Fitting a helical minibinder to isopentenyl-diphosphate delta-isomerase

The site on isopentenyl-diphosphate delta-isomerase posed a problem of mixed chemistry. Aromatic and aliphatic side chains lay among charges and polar backbone groups, and a binder had to cover the former while paying for any water it stripped from the latter. All the structures and outcomes here were computed, and none was measured.

The target sequence was: MNTHDNDDELLVLVDENDVEIGVLDKTSVHKTGVLHRAFSVFIFNSMGFLMLQRRALQKYHSPGLWSNTCCSHPRKGEDIKSAGTRRIAEEMGLKCPLNFAFSFTYRAELENGLIEHEFDHVYFGFTDKIPKPNPDEVMDWKLISMRELQKDILAHPDNYTEWLKICLAKVVEHLDEK

The starting binder, with 77 residues in three helices, was: SEEEEDIEENKRFQRRILNFFLALAERRAARAAAGEDAEPDEDDEDERLDAKYGGMSPEENAALIALARRYLAGLDQ

The predicted pose of the binder on its target:
Amino acid sequence: MNTHDNDDELLVLVDENDVEIGVLDKTSVHKTGVLHRAFSVFIFNSMGFLMLQRRALQKYHSPGLWSNTCCSHPRKGEDIKSAGTRRIAEEMGLKCPLNFAFSFTYRAELENGLIEHEFDHVYFGFTDKIPKPNPDEVMDWKLISMRELQKDILAHPDNYTEWLKICLAKVVEHLDEK
Amino acid sequence: SEEEEDIEENKRFQRRILNFFLALAERRAARAAAGEDAEPDEDDEDERLDAKYGGMSPEENAALIALARRYLAGLDQ
């Protein structure tokens, strides 16, 4: 069954401790910037290259931009790791075990006055398998070394989603702390 | 040279991410060996959060250990 961005999608609202406090439709969430539950997946291959997706042109926000492997939201009542596994399969046509890394809260202003404000659960995956992206959601994919990605973000920041730029810094910081 | 520095930085990152997966998977295996009632160390934030959000089967976890060790050994060649 296809999943897609639409105005009827309900997002799970949370407080700063990730305690559920309600639900709200996707459009209202992004207009008001209320804090909601989300996840971000970073899949690496054996060479340490990150698998990126390029968001399809029909996506509600940030169309055509490069992002980490998968970012989305759990449904109400859905386990966050299960939501990550489901969306990777739906968006990238890939099965990959996920490993929780860390969580953090961020707020970013997007185009047209929209706001992302997420309690984000970050997962790492490891596979050498090739994705089969769903063209309704993902228009392109690639593998890129972290050094090359960081350099390209500096040179061409407008090619990348705001959340990738924020979250990548956290990923590097998290790995350096170990 | 810049090219040589990029190669070395990429190898350093590759090693860090492989070590992340290996350390995480080894902690899971150690917790499982301690018995089903073992609690994560509350002073180890990584272990506490993995226990809360983890869900990998023992078979998947063993495969992750084997793969990470194999690729780390390859970097030492």

Each round made substitutions in the best binder so far, which we will call the template.

Round 1. We began with valine in place of Phe13, tryptophan in place of Ile17, valine in place of Phe20 and glutamine in place of Tyr71. The first three had together covered the target's Phe44, Ala101, Phe124, Met146 and Leu175, while Tyr71 had met its Ser46, Phe126 and Asp128. With these substitutions, the target was predicted to be held far more weakly, and the template stayed. No reliable binding arrangement emerged. Reshaping so much nonpolar surface probably spoiled the fit, though no single substitution could be blamed.

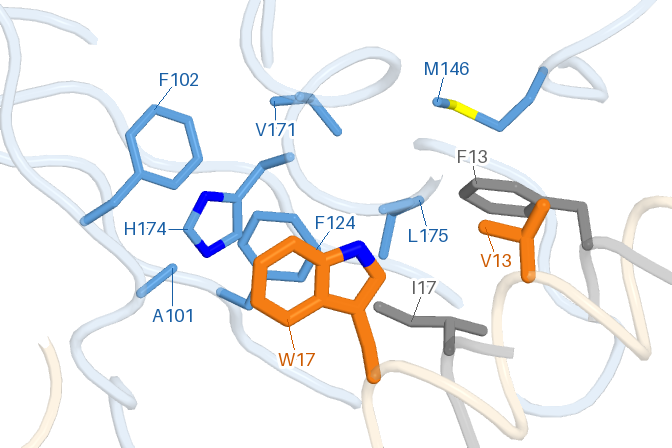
Tryptophan in place of Ile17 and valine in place of Phe13 near Phe124, Met146 and Leu175, with old side chains gray, new ones orange and target residues blue. Here and below, any dashes link polar atoms that lie close in one sampled model; the text counts only contacts that most of the models share.

Round 2. Next came tryptophan in place of Phe13, which had rested against the target's Phe44, Met146 and Leu175. The binder likely ranked above the template, and it became the new one. The indole kept Met146 and Leu175 and reached the target's Val172, while the binder's Phe21 took up contact with Phe44. The broader ring seemed to cover this nonpolar patch more fully.

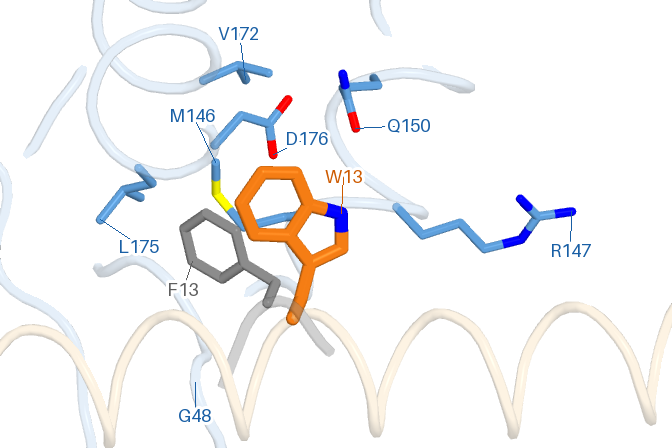
Tryptophan in place of Phe13, with the target's Met146, Val172 and Leu175.

Round 3. We then had alanine in place of Phe20, whose ring had lain on the target's Phe124 and Leu175. Against the template, this likely lost on binding and was dropped. The methyl group only grazed Leu175. New contacts formed elsewhere, but apparently did not repay the loss of buried nonpolar surface.

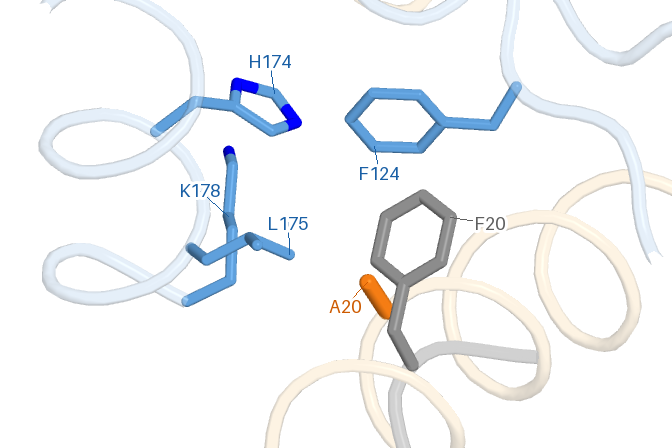
Alanine in place of Phe20, with the target's Phe124 and Leu175.

Round 4. This round put glutamine in place of Glu5, aspartate in place of Phe21, proline in place of Asp46 and isoleucine in place of Leu49. Phe21 had covered the target's Phe44, Phe124, Gly125 and Phe126, and Leu49 its Phe100. Glu5 had brushed its Arg147, and Asp46 had no lasting partner. The modelled complex was far less stable, so the template stood. Ile49 still met Phe100, but Asp21 exchanged the aromatic packing for a hydrogen bond to the target's Asn99. A charge beside those rings was a plausible cause, as was proline in the second helix.

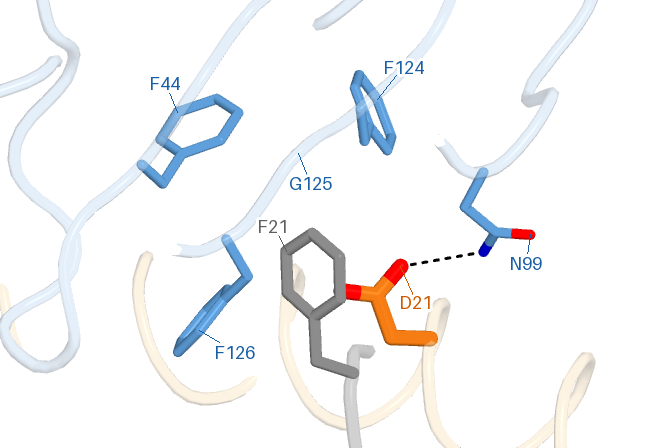
Aspartate in place of Phe21, with the target's Phe44, Asn99, Phe124 and Phe126.

Round 5. Here we had glutamate in place of Phe20, the ring on the target's Phe124 and Leu175. The target was expected to be held more weakly, and the phenylalanine stayed. Glu20 had kept both contacts, even adding a hydrogen bond to the target's His174 and a salt bridge to its Lys178. Taken with the alanine result, this suggested a need for nonpolar bulk, since a partly buried carboxylate can cost more in lost water than its new bonds return.

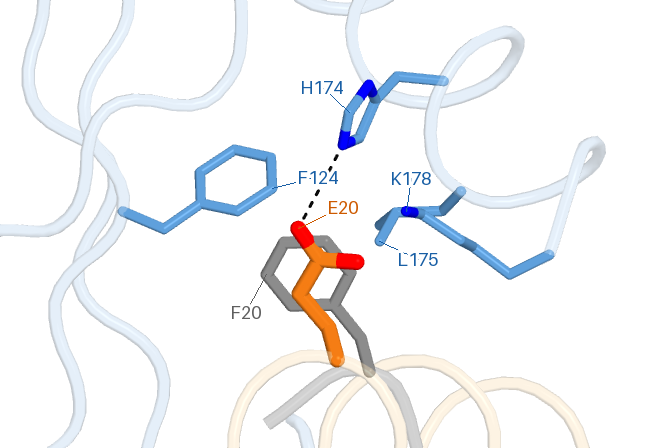
Glutamate in place of Phe20, with the target's Phe124, His174, Leu175 and Lys178.

Round 6. The substitution was tyrosine in place of Arg16, which had formed a salt bridge with the target's Asp176. The binder likely ranked below the template and was set aside. Tyrosine hardly reached Asp176. Perhaps the bridge mattered in this template, or perhaps a bulky ring with little to cover sat poorly there; the contacts could not tell us which.

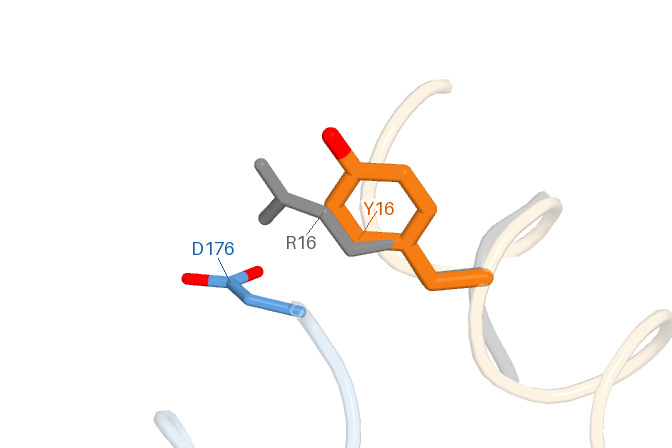
Tyrosine in place of Arg16, with the target's Asp176.

Round 7. This round combined isoleucine in place of Leu18, proline in place of Leu24, valine in place of Leu49 and tyrosine in place of Leu64. Leu18 and Leu64 had touched the target's Phe126, Leu24 its Asn99 and Leu49 its Phe100. The set likely lost heavily on binding, leaving the template unchanged. Most of those contacts survived, and Tyr64 added a hydrogen bond to the backbone of the target's Pro97. Pro24, however, lost touch, as did the binder's Arg28 with Asn99. Proline lacks the amide hydrogen a helix needs, so distortion of the first helix was a reasonable, unproven explanation.

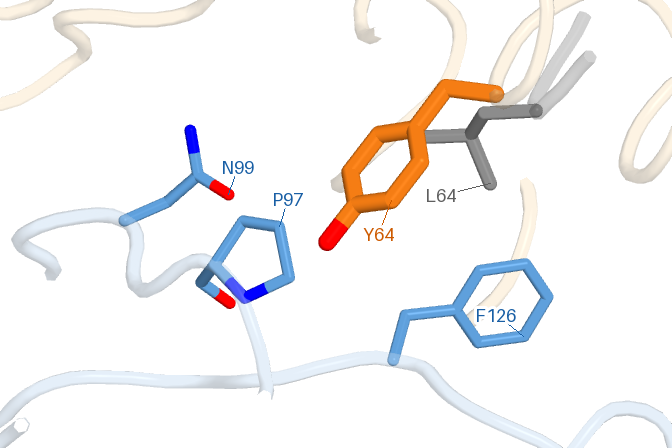
Tyrosine in place of Leu64, with the target's Pro97, Asn99 and Phe126.

Round 8. We moved to phenylalanine in place of Gln14 and proline in place of Glu42. Gln14 had bonded to the backbone of the target's Ser46 and touched its Met47 and Gly48, while Glu42 sat in a loop with no steady partner. The complex was predicted to be more stable, and both substitutions entered the template. The binder shifted, and Phe14 spread across the target's Ser46 to Gly48 and onto its Phe44 and Phe126. Pro42 made no lasting contact, so the added nonpolar packing was the likelier reason, although neither substitution was tested alone.

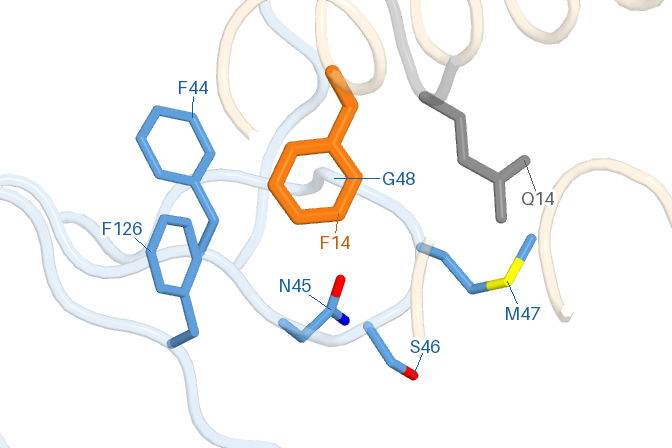
Phenylalanine in place of Gln14, with the target's Phe44, Ser46, Met47, Gly48 and Phe126.

Round 9. Next were phenylalanine in place of Trp13, alanine in place of Arg16, arginine in place of Leu24 and glutamate in place of Leu49. Trp13 had covered the target's Met146, Val171, Val172 and Leu175, and Arg16 had bonded to its Asp176 and Leu175 backbone. Both leucines had met its Phe100, Leu24 only faintly. The target was predicted to be held more tightly, and all four were carried forward. Phe13 lay on the target's Phe44 and Met146, and Ala16 skimmed Leu175. Arg24 bonded to the backbone of the target's Phe100 and Ala101, while Glu49 kept Phe100 and bonded to the side chain and backbone of its Ser103. Satisfying these polar strand groups may have driven the gain, but the credit could not be divided. Evidently neither Trp13 nor the Arg16 salt bridge was indispensable.

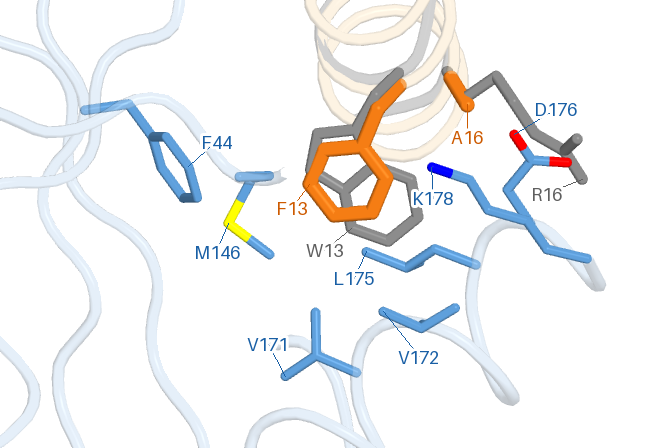
Phenylalanine in place of Trp13 and alanine in place of Arg16, with the target's Phe44, Met146, Leu175 and Asp176.

Round 10. We then saw leucine in place of Ile17 and glutamine in place of Met56. Ile17 had sat among the target's Phe44, Phe124, Phe126 and Leu175, and Met56 had brushed its Lys81 and Asn99. The binder likely ranked alongside the template, which was retained. Leu17 kept the same partners, as suited a side chain of equal size, and a hydrogen bond from Gln56 to Asn99 brought no evident benefit.

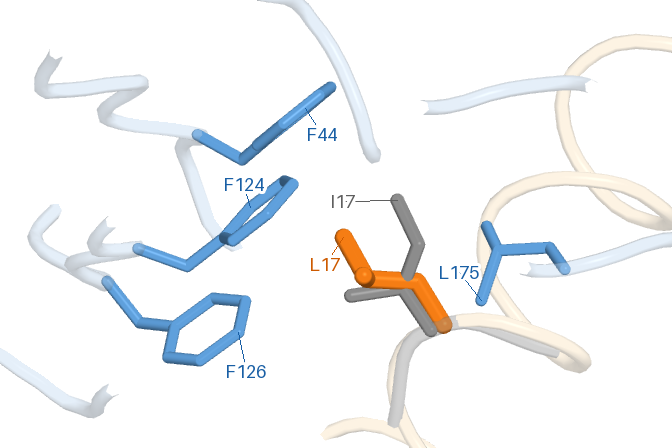
Leucine in place of Ile17, with the target's Phe44, Phe124, Phe126 and Leu175.

Round 11. This round brought glutamate in place of Asp6, which had paired with the target's Arg147 and Lys151, and leucine in place of Tyr71, which had leaned on its Ser46 and Phe126. The pair likely tied on binding and was not kept. Glu6 bridged only to Arg147, while Leu71 preserved the tyrosine's contacts. Neither the Lys151 bridge nor a ring at position 71 appeared essential.

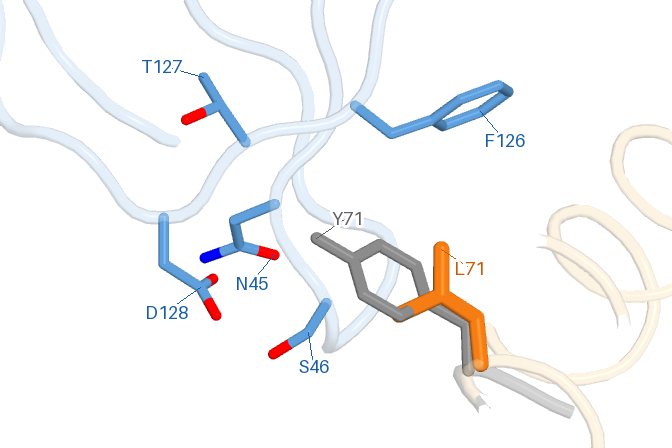
Leucine in place of Tyr71, with the target's Ser46 and Phe126.

Round 12. Here came glutamate in place of Pro42, which had no steady target contact, and arginine in place of Tyr71, the neighbor of the target's Ser46 and Phe126. The computed complex was about as stable as before, and the template remained. Glu42 found no partner, and Arg71 kept only Ser46. Both positions seemed permissive, which supported Phe14 as the useful substitution in round 8.

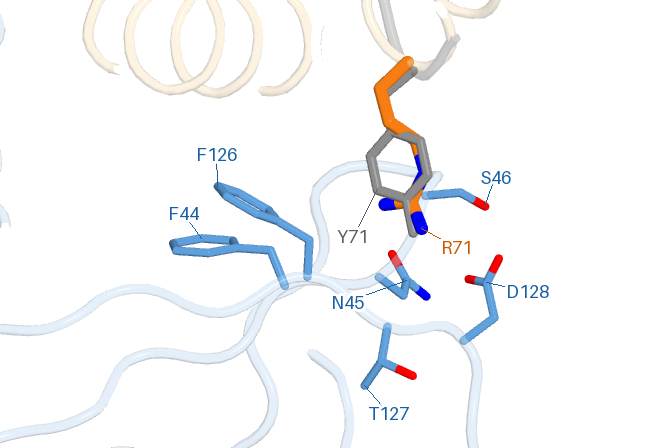
Arginine in place of Tyr71, with the target's Ser46 and Phe126.

Round 13. The substitutions were leucine in place of Glu2, valine in place of Leu67, phenylalanine in place of Tyr71 and methionine in place of Leu75. Glu2 had grazed the target's Lys151, and Leu75 its Ser46 and Met47. Leu67 and Tyr71 had shared its Phe126, with Tyr71 also on Ser46. The target was expected to be held about equally tightly, so none was adopted. Leu2 lost contact, and Val67 and Met75 touched only lightly, while Phe71 extended to the target's Asn45 and Thr127. Small gains and losses at the margin may have cancelled.

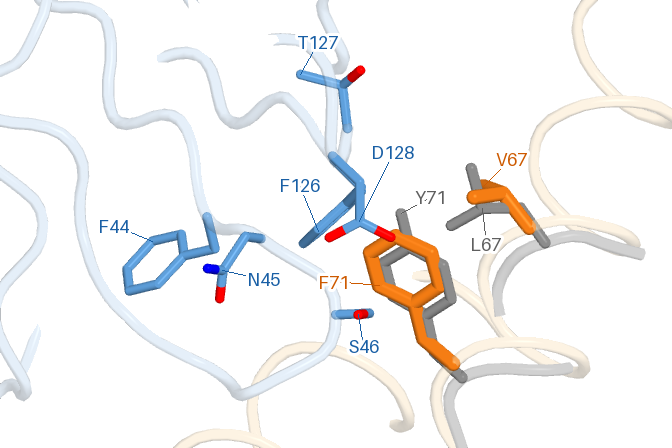
Phenylalanine in place of Tyr71 and valine in place of Leu67, with the target's Asn45, Ser46, Phe126 and Thr127.

Round 14. We next had aspartate in place of Glu9, a salt-bridge partner of the target's Arg147. The binder likely ranked level with the template, and glutamate stayed. The shorter acid still made the bridge, suggesting that either length could serve.

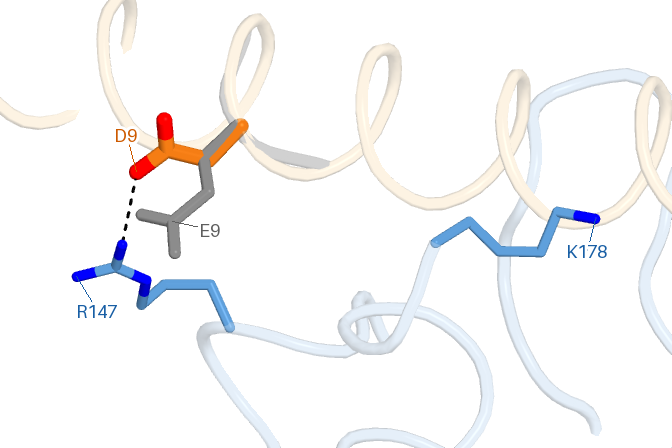
Aspartate in place of Glu9, with the target's Arg147.

Round 15. This round put alanine in place of Arg24, glutamine in place of Asp46, alanine in place of Gly54 and valine in place of Leu67. Arg24 had bonded to the backbone of the target's Phe100 and Ala101, and Leu67 had rested on its Phe126. Asp46 had skimmed its His174, and Gly54 its Lys81 and Phe100. The set likely lost on binding and was discarded. Val67 kept Phe126 and Gln46 touched only lightly, but neither alanine held a contact. The binder's Tyr53 and Gly55 also lost hydrogen bonds, including those to the target's Asp18 and Lys81. Since Val67 had been tolerated earlier, losing the arginine's bonds or the glycine's flexibility seemed more probable causes.

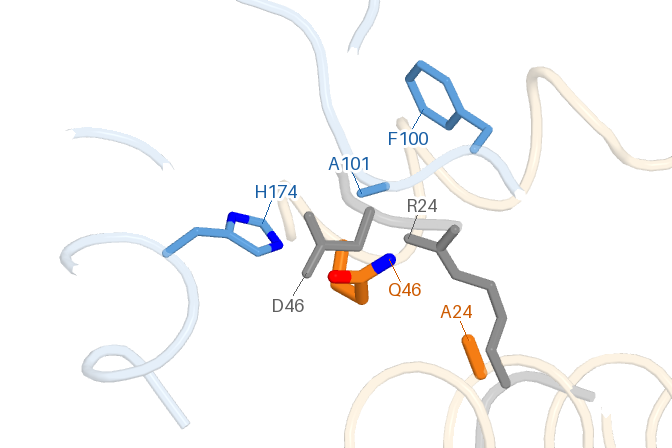
Glutamine in place of Asp46 and alanine in place of Arg24, with the target's Phe100, Ala101 and His174.

Round 16. We came to glutamine in place of Glu8, which had no lasting partner, and methionine in place of Phe14, which had spanned the target's Phe44, Ser46 to Gly48 and Phe126. The complex was predicted to be about as stable as before, and the template was kept. Gln8 remained unengaged, and Met14 retained Phe44, Gly48 and Phe126, while the binder's Asp6 traded its salt bridges for a hydrogen bond to the target's Ser145. Position 14 seemed to need nonpolar reach more than aromaticity.

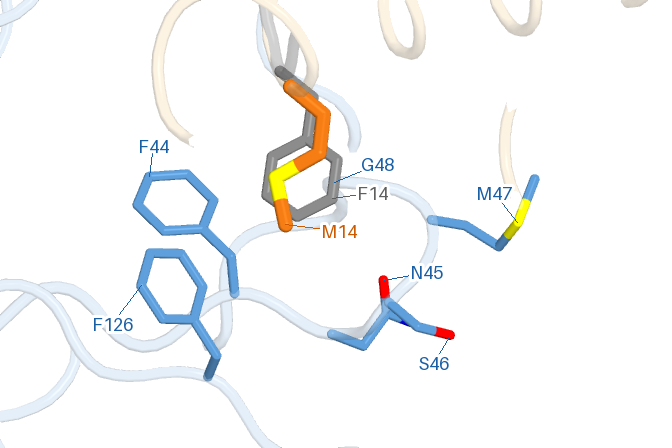
Methionine in place of Phe14, with the target's Phe44, Gly48 and Phe126.

The best design was therefore the template from round 9, predicted to bind far better than the start and with a confidently modelled interface. It carried Phe14, Ala16, Arg24, Pro42 and Glu49, with position 13 back at phenylalanine.

Its sequence was: SEEEEDIEENKRFFRAILNFFLARAERRAARAAAGEDAEPDPDDEDEREDAKYGGMSPEENAALIALARRYLAGLDQ

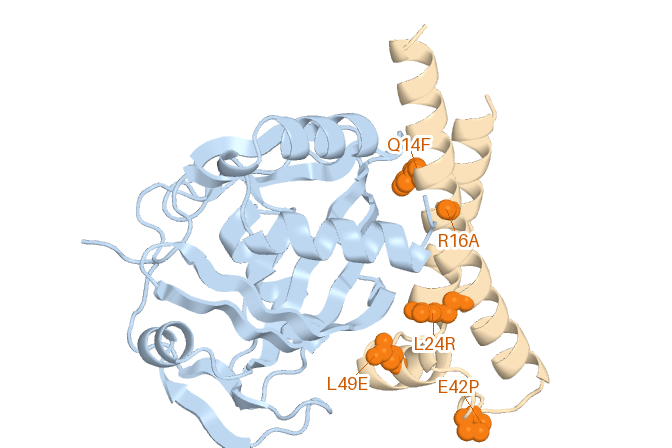
The whole final complex, with the target pale blue, the binder pale orange and side chains that differ from the start as orange spheres.

What the predictions favored, above all, was a nonpolar face on the binder's first helix, covering the target's Phe44, Ala101, Phe124, Phe126, Met146 and Leu175. That meant a large ring at position 13, phenylalanine or methionine at 14, isoleucine or leucine at 17, and phenylalanine at 20 and 21. Around this face, the favored design placed Arg24 on the backbone of the target's Phe100 and Ala101, Glu49 at its Ser103, Tyr53 at its Asp18, and acids at 6 and 9 facing its Arg147. Positions 42 and 71 tolerated variety. The predictions argued against shrinking or charging Phe20 and against tyrosine at 16. Less certainly, because these came in groups, they also argued against valine at 13, tryptophan at 17, aspartate at 21, alanine at 24 or 54, and proline within the helices.